# Mutations in a helical minibinder against a bacterial DUF1905 protein

A tryptophan on a loop, just after two glycines, marked the binding site of the target, a bacterial DUF1905 domain-containing protein. Other aromatic rings and several lysines and arginines shared this surface.

Target sequence: MTGILKYDFSAKVWQYPSPGGWYFVSLPENIAKEIRANLKKEEEGWGRLKATAEIGKSQWKTAIWFDTKMNTYLLPLKAEIRKKENIFNGKIVDATILL

Starting binder, 84 residues: EKELIKALEAAAKQASKMSASERKKLREEMKDEAEEMSKNLSAEFLKNPNDPVVQMVVADVYYYYLLKGIDITPKEFIEYVKSQ

This is the structural model for those sequences.
């Protein structure tokens, strides 16, 4: 698909409690509603939606997942990206999601 | 645990639709995230099977295992995680 949906947002990084320790940002609710309205049929059966993410100078292929409790998408932040972009729990990051 | 199994079944269904080349491409894209998630996945997390984050992580790691060609059912994978 040559048409790419692009969403820019700022979000606060949070870490899932130990021992999990995984890092995420949550998409703002208004953006999550728009993504779901346009792309719900593209979600895999556990809420996974393929995505490309961009923070700072880093761009990587990943996914977002719809969390039915939080009613928004979660974006995981893998260790390589956290190291390159100096990402830590509580940091506010500017992110772009390409769908 | 019922919702967790449904998530894993959905991952298995999705993986079964993919060609060999699609599986190879996706497992390479997922590798770093999936391996990072799997390192901290343990029996402790399965005590909260209704937590959407737990369901997402377990299903994503399971999906990655299937893309690597590991022949394992949802219930077998849950037992594997419980042994961790």
């Amino acid at each position: 698909m040559t048409g790419i949906l692009k969403y820019d947002f700022s979000a606060k990084v949070w870490q899932y409690p130990s021992p999990g320790g995984w890092y995420f940002v949550s998409l703002p609710e208004n953006i999550a509603k728009e993504i779901r309205a346009n792309l719900k049929k593209e979600e895999e059966g556990w809420g996974r939606l393929k995505a490309t993410a961009e923070i700072g100078k880093s761009q990587w292929k990943t996914a977002i997942w719809f969390d039915t409790k939080m009613n928004t998408y979660l974006l995981p932040l893998k260790a390589e990206i956290r190291k390159k972009e100096n990402i830590f729990n509580g940091k506010i990051v500017d992110a772009t999601i390409l769908l | 645990e019922k919702e967790l199994i449904k998530a894993l079944e959905a991952a298995a269904k999705q993986a079964s639709k993919m060609s060999a080349s699609e599986r190879k491409k996706l497992r390479e894209e997922m590798k770093d995230e999936a391996e990072e998630m799997s390192k901290n996945l343990s029996a402790e997390f399965l005590k909260n099977p209704n937590d959407p984050v737990v369901q997402m992580v377990v299903a994503d790691v399971y999906y990655y295992y299937l893309l690597k060609g590991i022949d394992i059912t949802p219930k077998e994978f849950i037992e594997y995680v419980k042994s961790q």

All structures and effects on binding described here were computed, and none was measured. Each variant mutated the best binder so far, called the template, and was ranked against it.

## 1. D32P, N40T, M56L

The variant carrying D32P, N40T and M56L ranked better and became the template. Pro32 gave up a salt bridge to target Lys78 but removed a negative charge near target Glu80. Thr40 hydrogen-bonded to target Trp22, whereas asparagine had bonded to the Gly20 backbone. Leu56 stayed against target Trp65, exchanging Phe24 for Asp67. No single mutation could be credited.

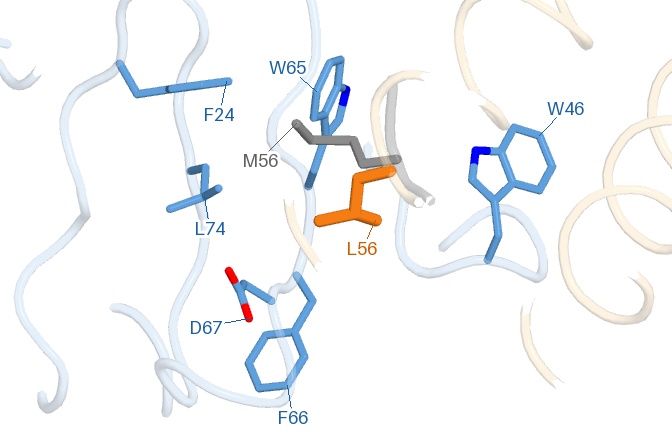
M56L, with the old side chain gray, the new one orange and target residues, including Phe24, Trp65 and Asp67, blue. Throughout, dashed lines are the polar contacts of just the one model drawn; some don't hold up in repeat predictions, and the text doesn't count them.

## 2. E33F, E44L, K47Y

Together, E33F, E44L and K47Y ranked far worse. Binder Glu33 and Glu44 had hydrogen-bonded to target Thr62 and Ser18, respectively, and their replacements offered only nonpolar contact. Tyr47 found no lasting partner. The lost hydrogen bonds may have contributed.

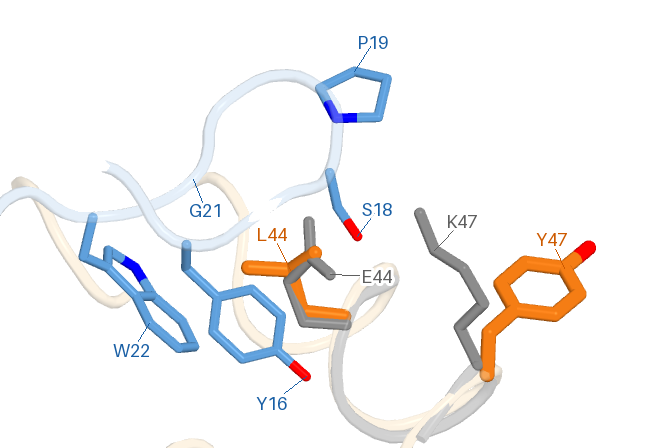
E44L and K47Y near target Tyr16, Ser18 and Trp22.

## 3. E29W, E36N, L56R

With E29W, E36N and L56R, the binder ranked far worse and could not be placed reliably. The two glutamates had formed salt bridges with target Lys61 and Arg82, and Leu56 had rested on target Trp65. Removing two acids and adding a base probably suited this positively charged site poorly.

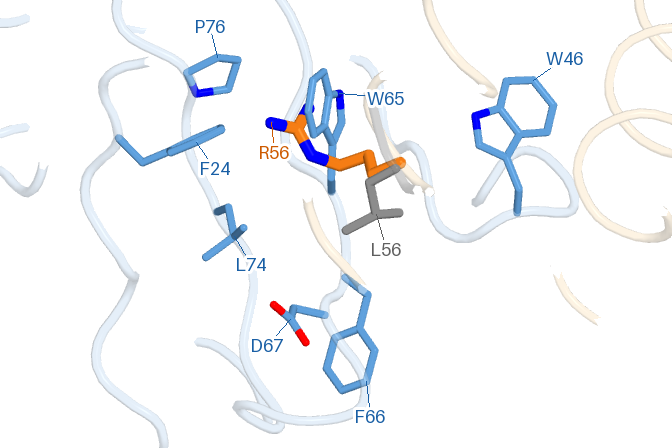
L56R laid onto the template's pose, near target Trp46, Trp65 and Asp67.

## 4. Q14S, E44V

Q14S with E44V ranked better, and both were carried forward. Ser14 hydrogen-bonded to target Glu44, which glutamine had only touched. Binder Val44 lost the bond to target Ser18 but still lay against Tyr16 and Trp22, rings that plausibly preferred a nonpolar neighbor. Binder Asn48 and Thr40 also gained hydrogen bonds, to target Tyr16 and the Gly20 backbone, respectively. Either mutation could have produced the gain.

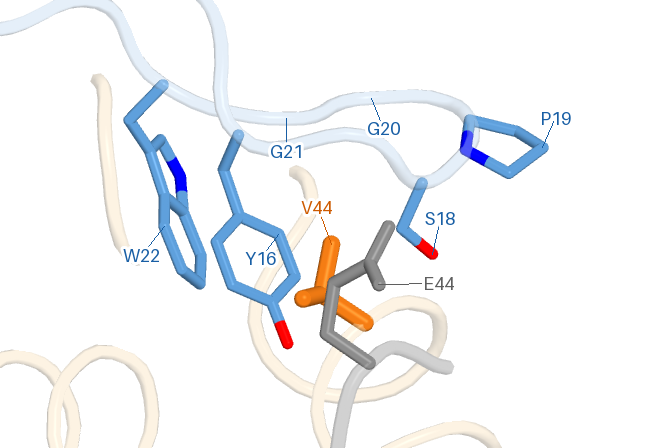
E44V beside target Tyr16, Ser18 and Trp22.

## 5. P52D, A59W, D60E

The combination of P52D, A59W and D60E ranked worse than the new template. Asp52 brought a like charge close to target Asp67. Trp59 met target Gly45 and Arg48 instead of Trp46, and Glu60 lacked aspartate's hydrogen bond to that tryptophan. Target Trp46 also changed partners along the binder's first helix, suggesting that the added bulk had disturbed its fit.

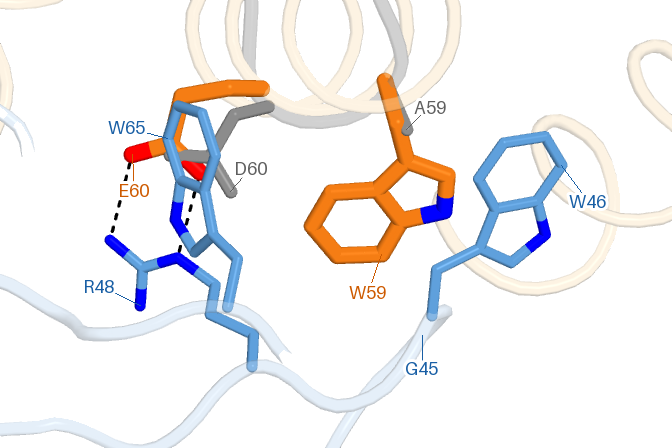
D60E and A59W with target Gly45, Trp46, Arg48 and Trp65.

## 6. V44I, Y63F

V44I and Y63F left the ranking about the same and were not retained. Ile44 kept valine's contacts with target Tyr16 and Trp22 and also reached Ser18. Phe63 lay against target Trp46 and Arg48 as tyrosine had, so the hydroxyl appeared dispensable.

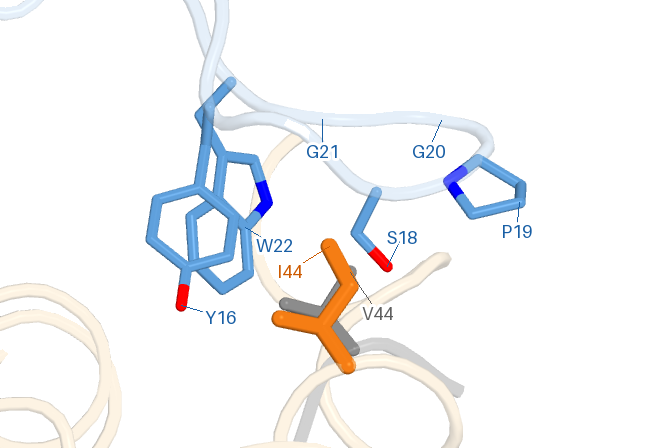
V44I alongside target Tyr16, Ser18 and Trp22.

## 7. E33L, N48H

Pairing E33L with N48H gave a variant that ranked far worse, with no dependable binding geometry. In the template, Glu33 had hydrogen-bonded to target Thr62, and Asn48 to target Tyr16 and Ser18. Leucine has no polar side-chain atoms and histidine positions its own differently, so either mutation might have been responsible.

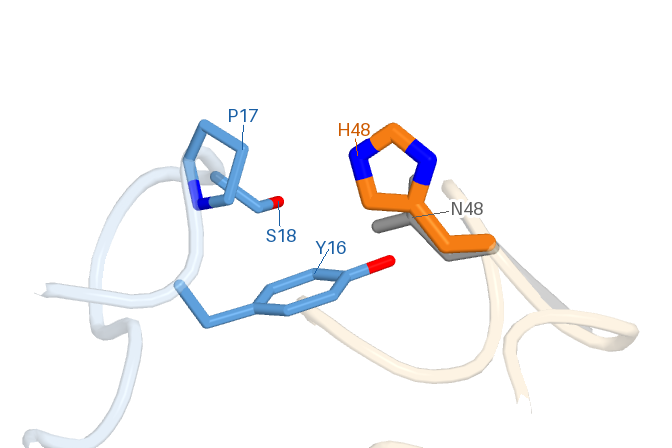
N48H superimposed on the template's pose, beside target Tyr16, Pro17 and Ser18.

## 8. E36W, M37Y, T40F

The aromatic mutations E36W, M37Y and T40F together ranked far worse. Trp36 lost glutamate's salt bridge to target Arg82 and its bond to the Ala79 backbone. Phe40 lost threonine's bonds to target Gly20 and Trp22, while Tyr37 no longer reached target Phe24. The larger rings apparently could not compensate for these polar links.

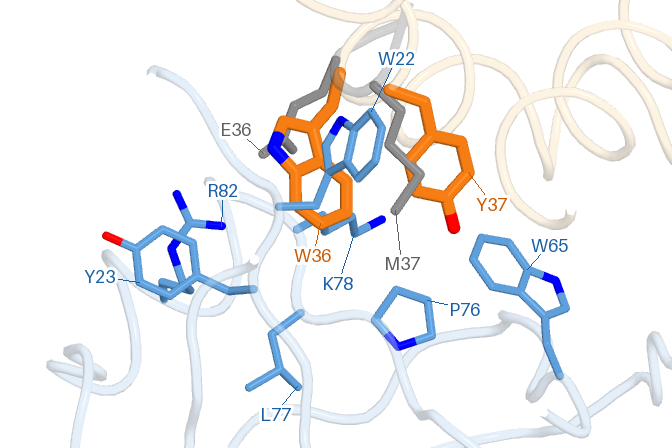
E36W and M37Y among target Trp22, Trp65, Pro76, Lys78 and Arg82.

## 9. E29A, L41V, V54I

The E29A, L41V and V54I variant ranked far worse, and its position on the target was uncertain. Alanine removed the acid that had paired with target Lys61. Binder Leu41 and Val54 had touched target Trp22 and Tyr16, respectively, where even modest changes in shape may have spoiled the fit.

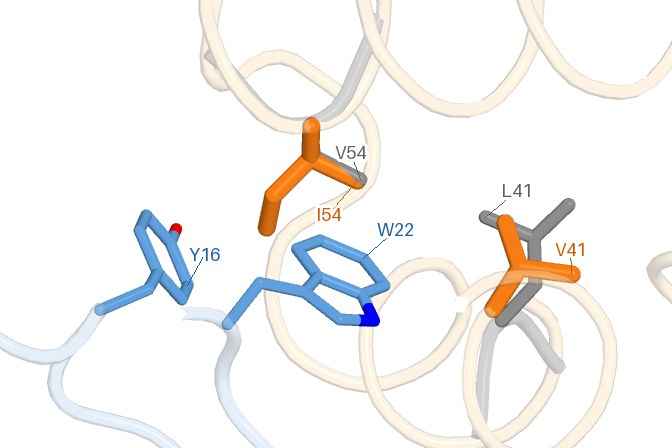
V54I and L41V laid onto the template's pose, with target Tyr16 and Trp22.

## 10. V44I, D60E

V44I combined with D60E ranked about level with the template, which was kept. Ile44 again reached target Ser18. Glu60 preserved the salt bridge to target Arg48 and the hydrogen bond to Trp65, though not the one to Trp46. This tolerance pointed toward P52D or A59W as the likelier problem in variant 5.

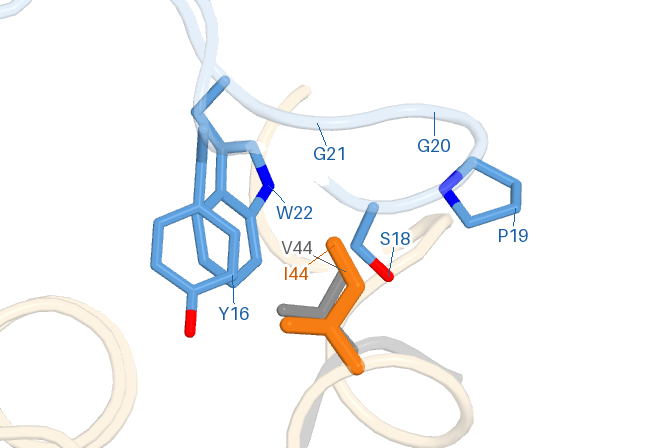
V44I beside the target loop from Tyr16 to Trp22.

## 11. V44I, L56M

Introducing V44I and L56M made little difference to the ranking, and the template stood. Ile44 behaved as before. The restored Met56 touched target Trp65 and Asp67 but not Trp46. Both nonpolar side chains seemed adequate there, hinting that M56L had not driven the gain in variant 1.

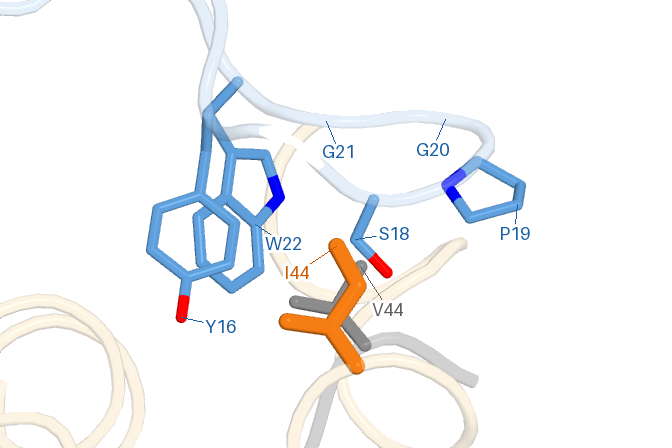
V44I with target Tyr16, Ser18, Pro19 and Trp22.

## 12. P52R, Y63F

A variant with P52R and Y63F also ranked about the same and was set aside. Arg52 contacted target Lys69 as proline had, with no evident penalty for its charge. Phe63 again maintained the ring's contacts with target Trp46 and Arg48.

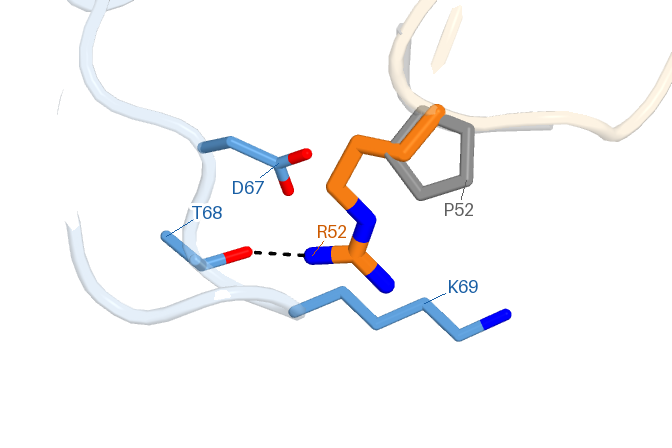
P52R near target Asp67, Thr68 and Lys69.

## 13. V44I, N48H

When V44I was joined by N48H, the binder ranked far worse and docked differently. Both residues left target Tyr16: Ile44 moved to target Gly45, Trp46 and Trp65, and His48 to target Glu44 and Arg48. Because V44I had repeatedly been tolerated, the loss of Asn48 and its hydrogen bonds was the probable cause.

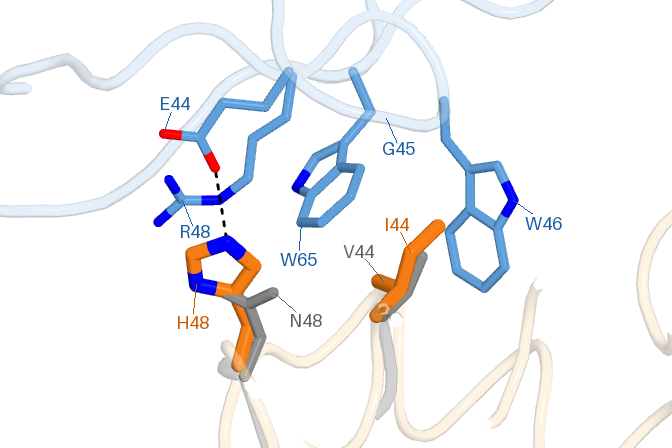
V44I and N48H near target Glu44, Trp46, Arg48 and Trp65, with the old binder laid onto the new pose.

## 14. M30W, V54F

M30W plus V54F ranked far worse. Trp30 lay against target Thr62, Ala63 and Trp65, whereas methionine had contacted Arg48. Phe54 only grazed target Tyr16, on which valine had rested. Binder Asn48 and Thr40 lost their bonds to target Tyr16 and Gly20, suggesting that the extra bulk had unsettled the hold on that loop.

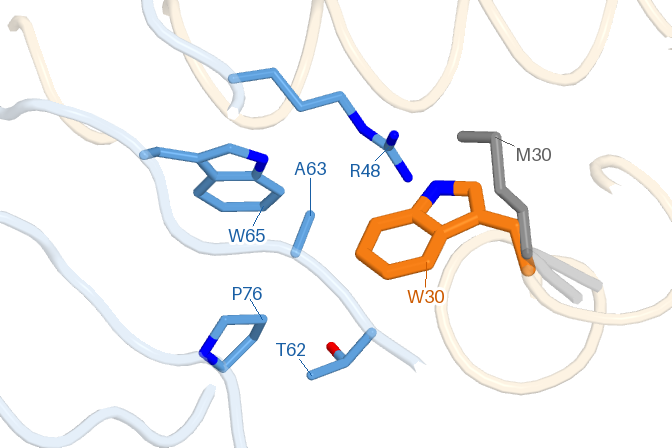
M30W among target Arg48, Thr62, Ala63 and Trp65.

## 15. V53I, V57F, D60N

The binder bearing V53I, V57F and D60N ranked far worse. Ile53 lost target Trp14 and Phe24, and the larger Phe57 now touched the latter. Asn60 made only a hydrogen bond to target Arg48 in place of the salt bridge, and binder Met37 lost its backbone bond to target Trp22. Crowding and the lost charge were both plausible causes.

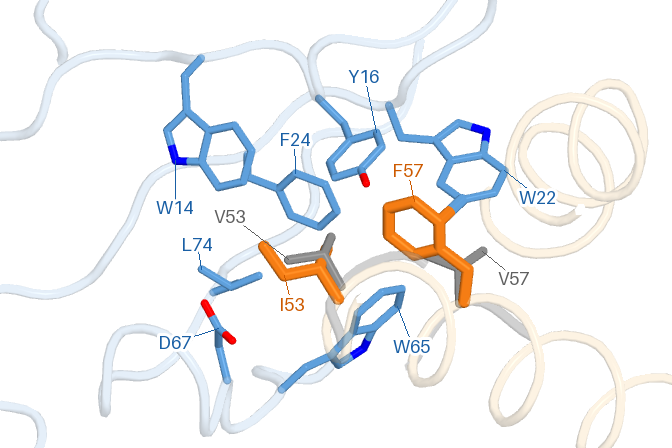
V53I and V57F facing target Trp14, Tyr16, Trp22, Phe24 and Trp65.

## 16. M30Q, N48L

M30Q and N48L together ranked far worse, yielding no trustworthy model of the complex. Binder Met30 had lain against target Arg48. Leu48 resembled asparagine in size but could not supply its bonds to target Tyr16 and Ser18. This fitted the other results at position 48, although M30Q may have contributed.

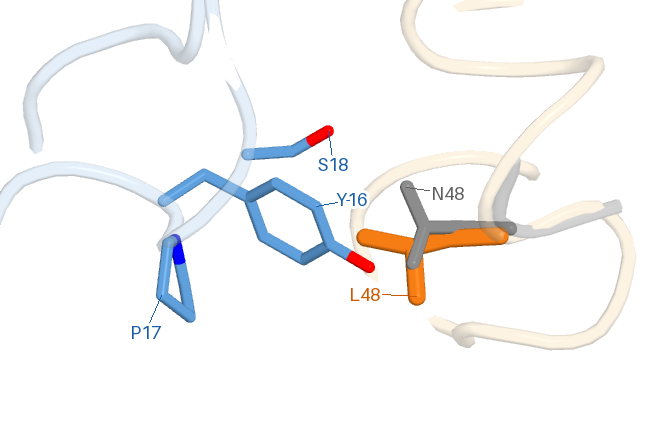
N48L superimposed on the template's pose, near target Tyr16, Pro17 and Ser18.

## The final design and what the predictions favored

Variant 4, carrying Q14S, D32P, N40T, E44V and M56L, was the best overall. It ranked far better than the starting binder, and its interface was predicted with confidence.

Final sequence: EKELIKALEAAAKSASKMSASERKKLREEMKPEAEEMSKTLSAVFLKNPNDPVVQLVVADVYYYYLLKGIDITPKEFIEYVKSQ

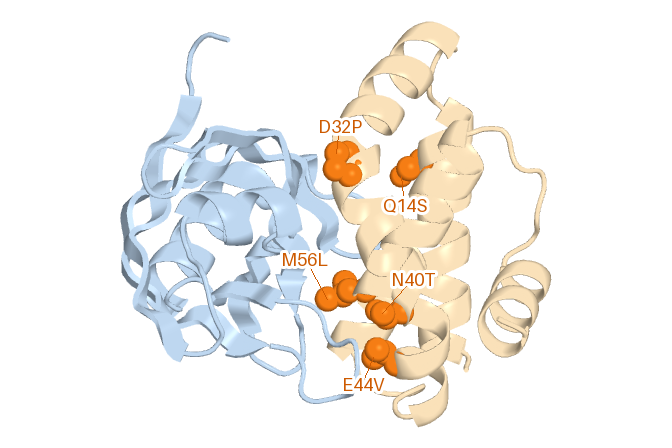
The final complex, with the target pale blue, the binder pale orange and side chains that differ from the start as orange spheres.

The predictions favored aliphatic side chains of moderate size at binder positions 37, 41, 44, 53, 54, 56 and 57, covering the target's Tyr16, Trp22, Phe24 and Trp65. Valine or isoleucine served at 44, leucine or methionine at 56, and tyrosine or phenylalanine at 63, against target Trp46.

Around this core, they favored acids at binder positions 29, 36 and 60, opposite target Lys61, Arg82 and Arg48. They also favored hydrogen-bonding side chains at 14, 33, 40 and, most clearly, 48, where every variant that replaced asparagine ranked far worse. Although mutations were always tested in groups, the rankings argued against neutralizing those acids, removing those hydrogen bonds, or adding bulky rings where smaller side chains already met the target.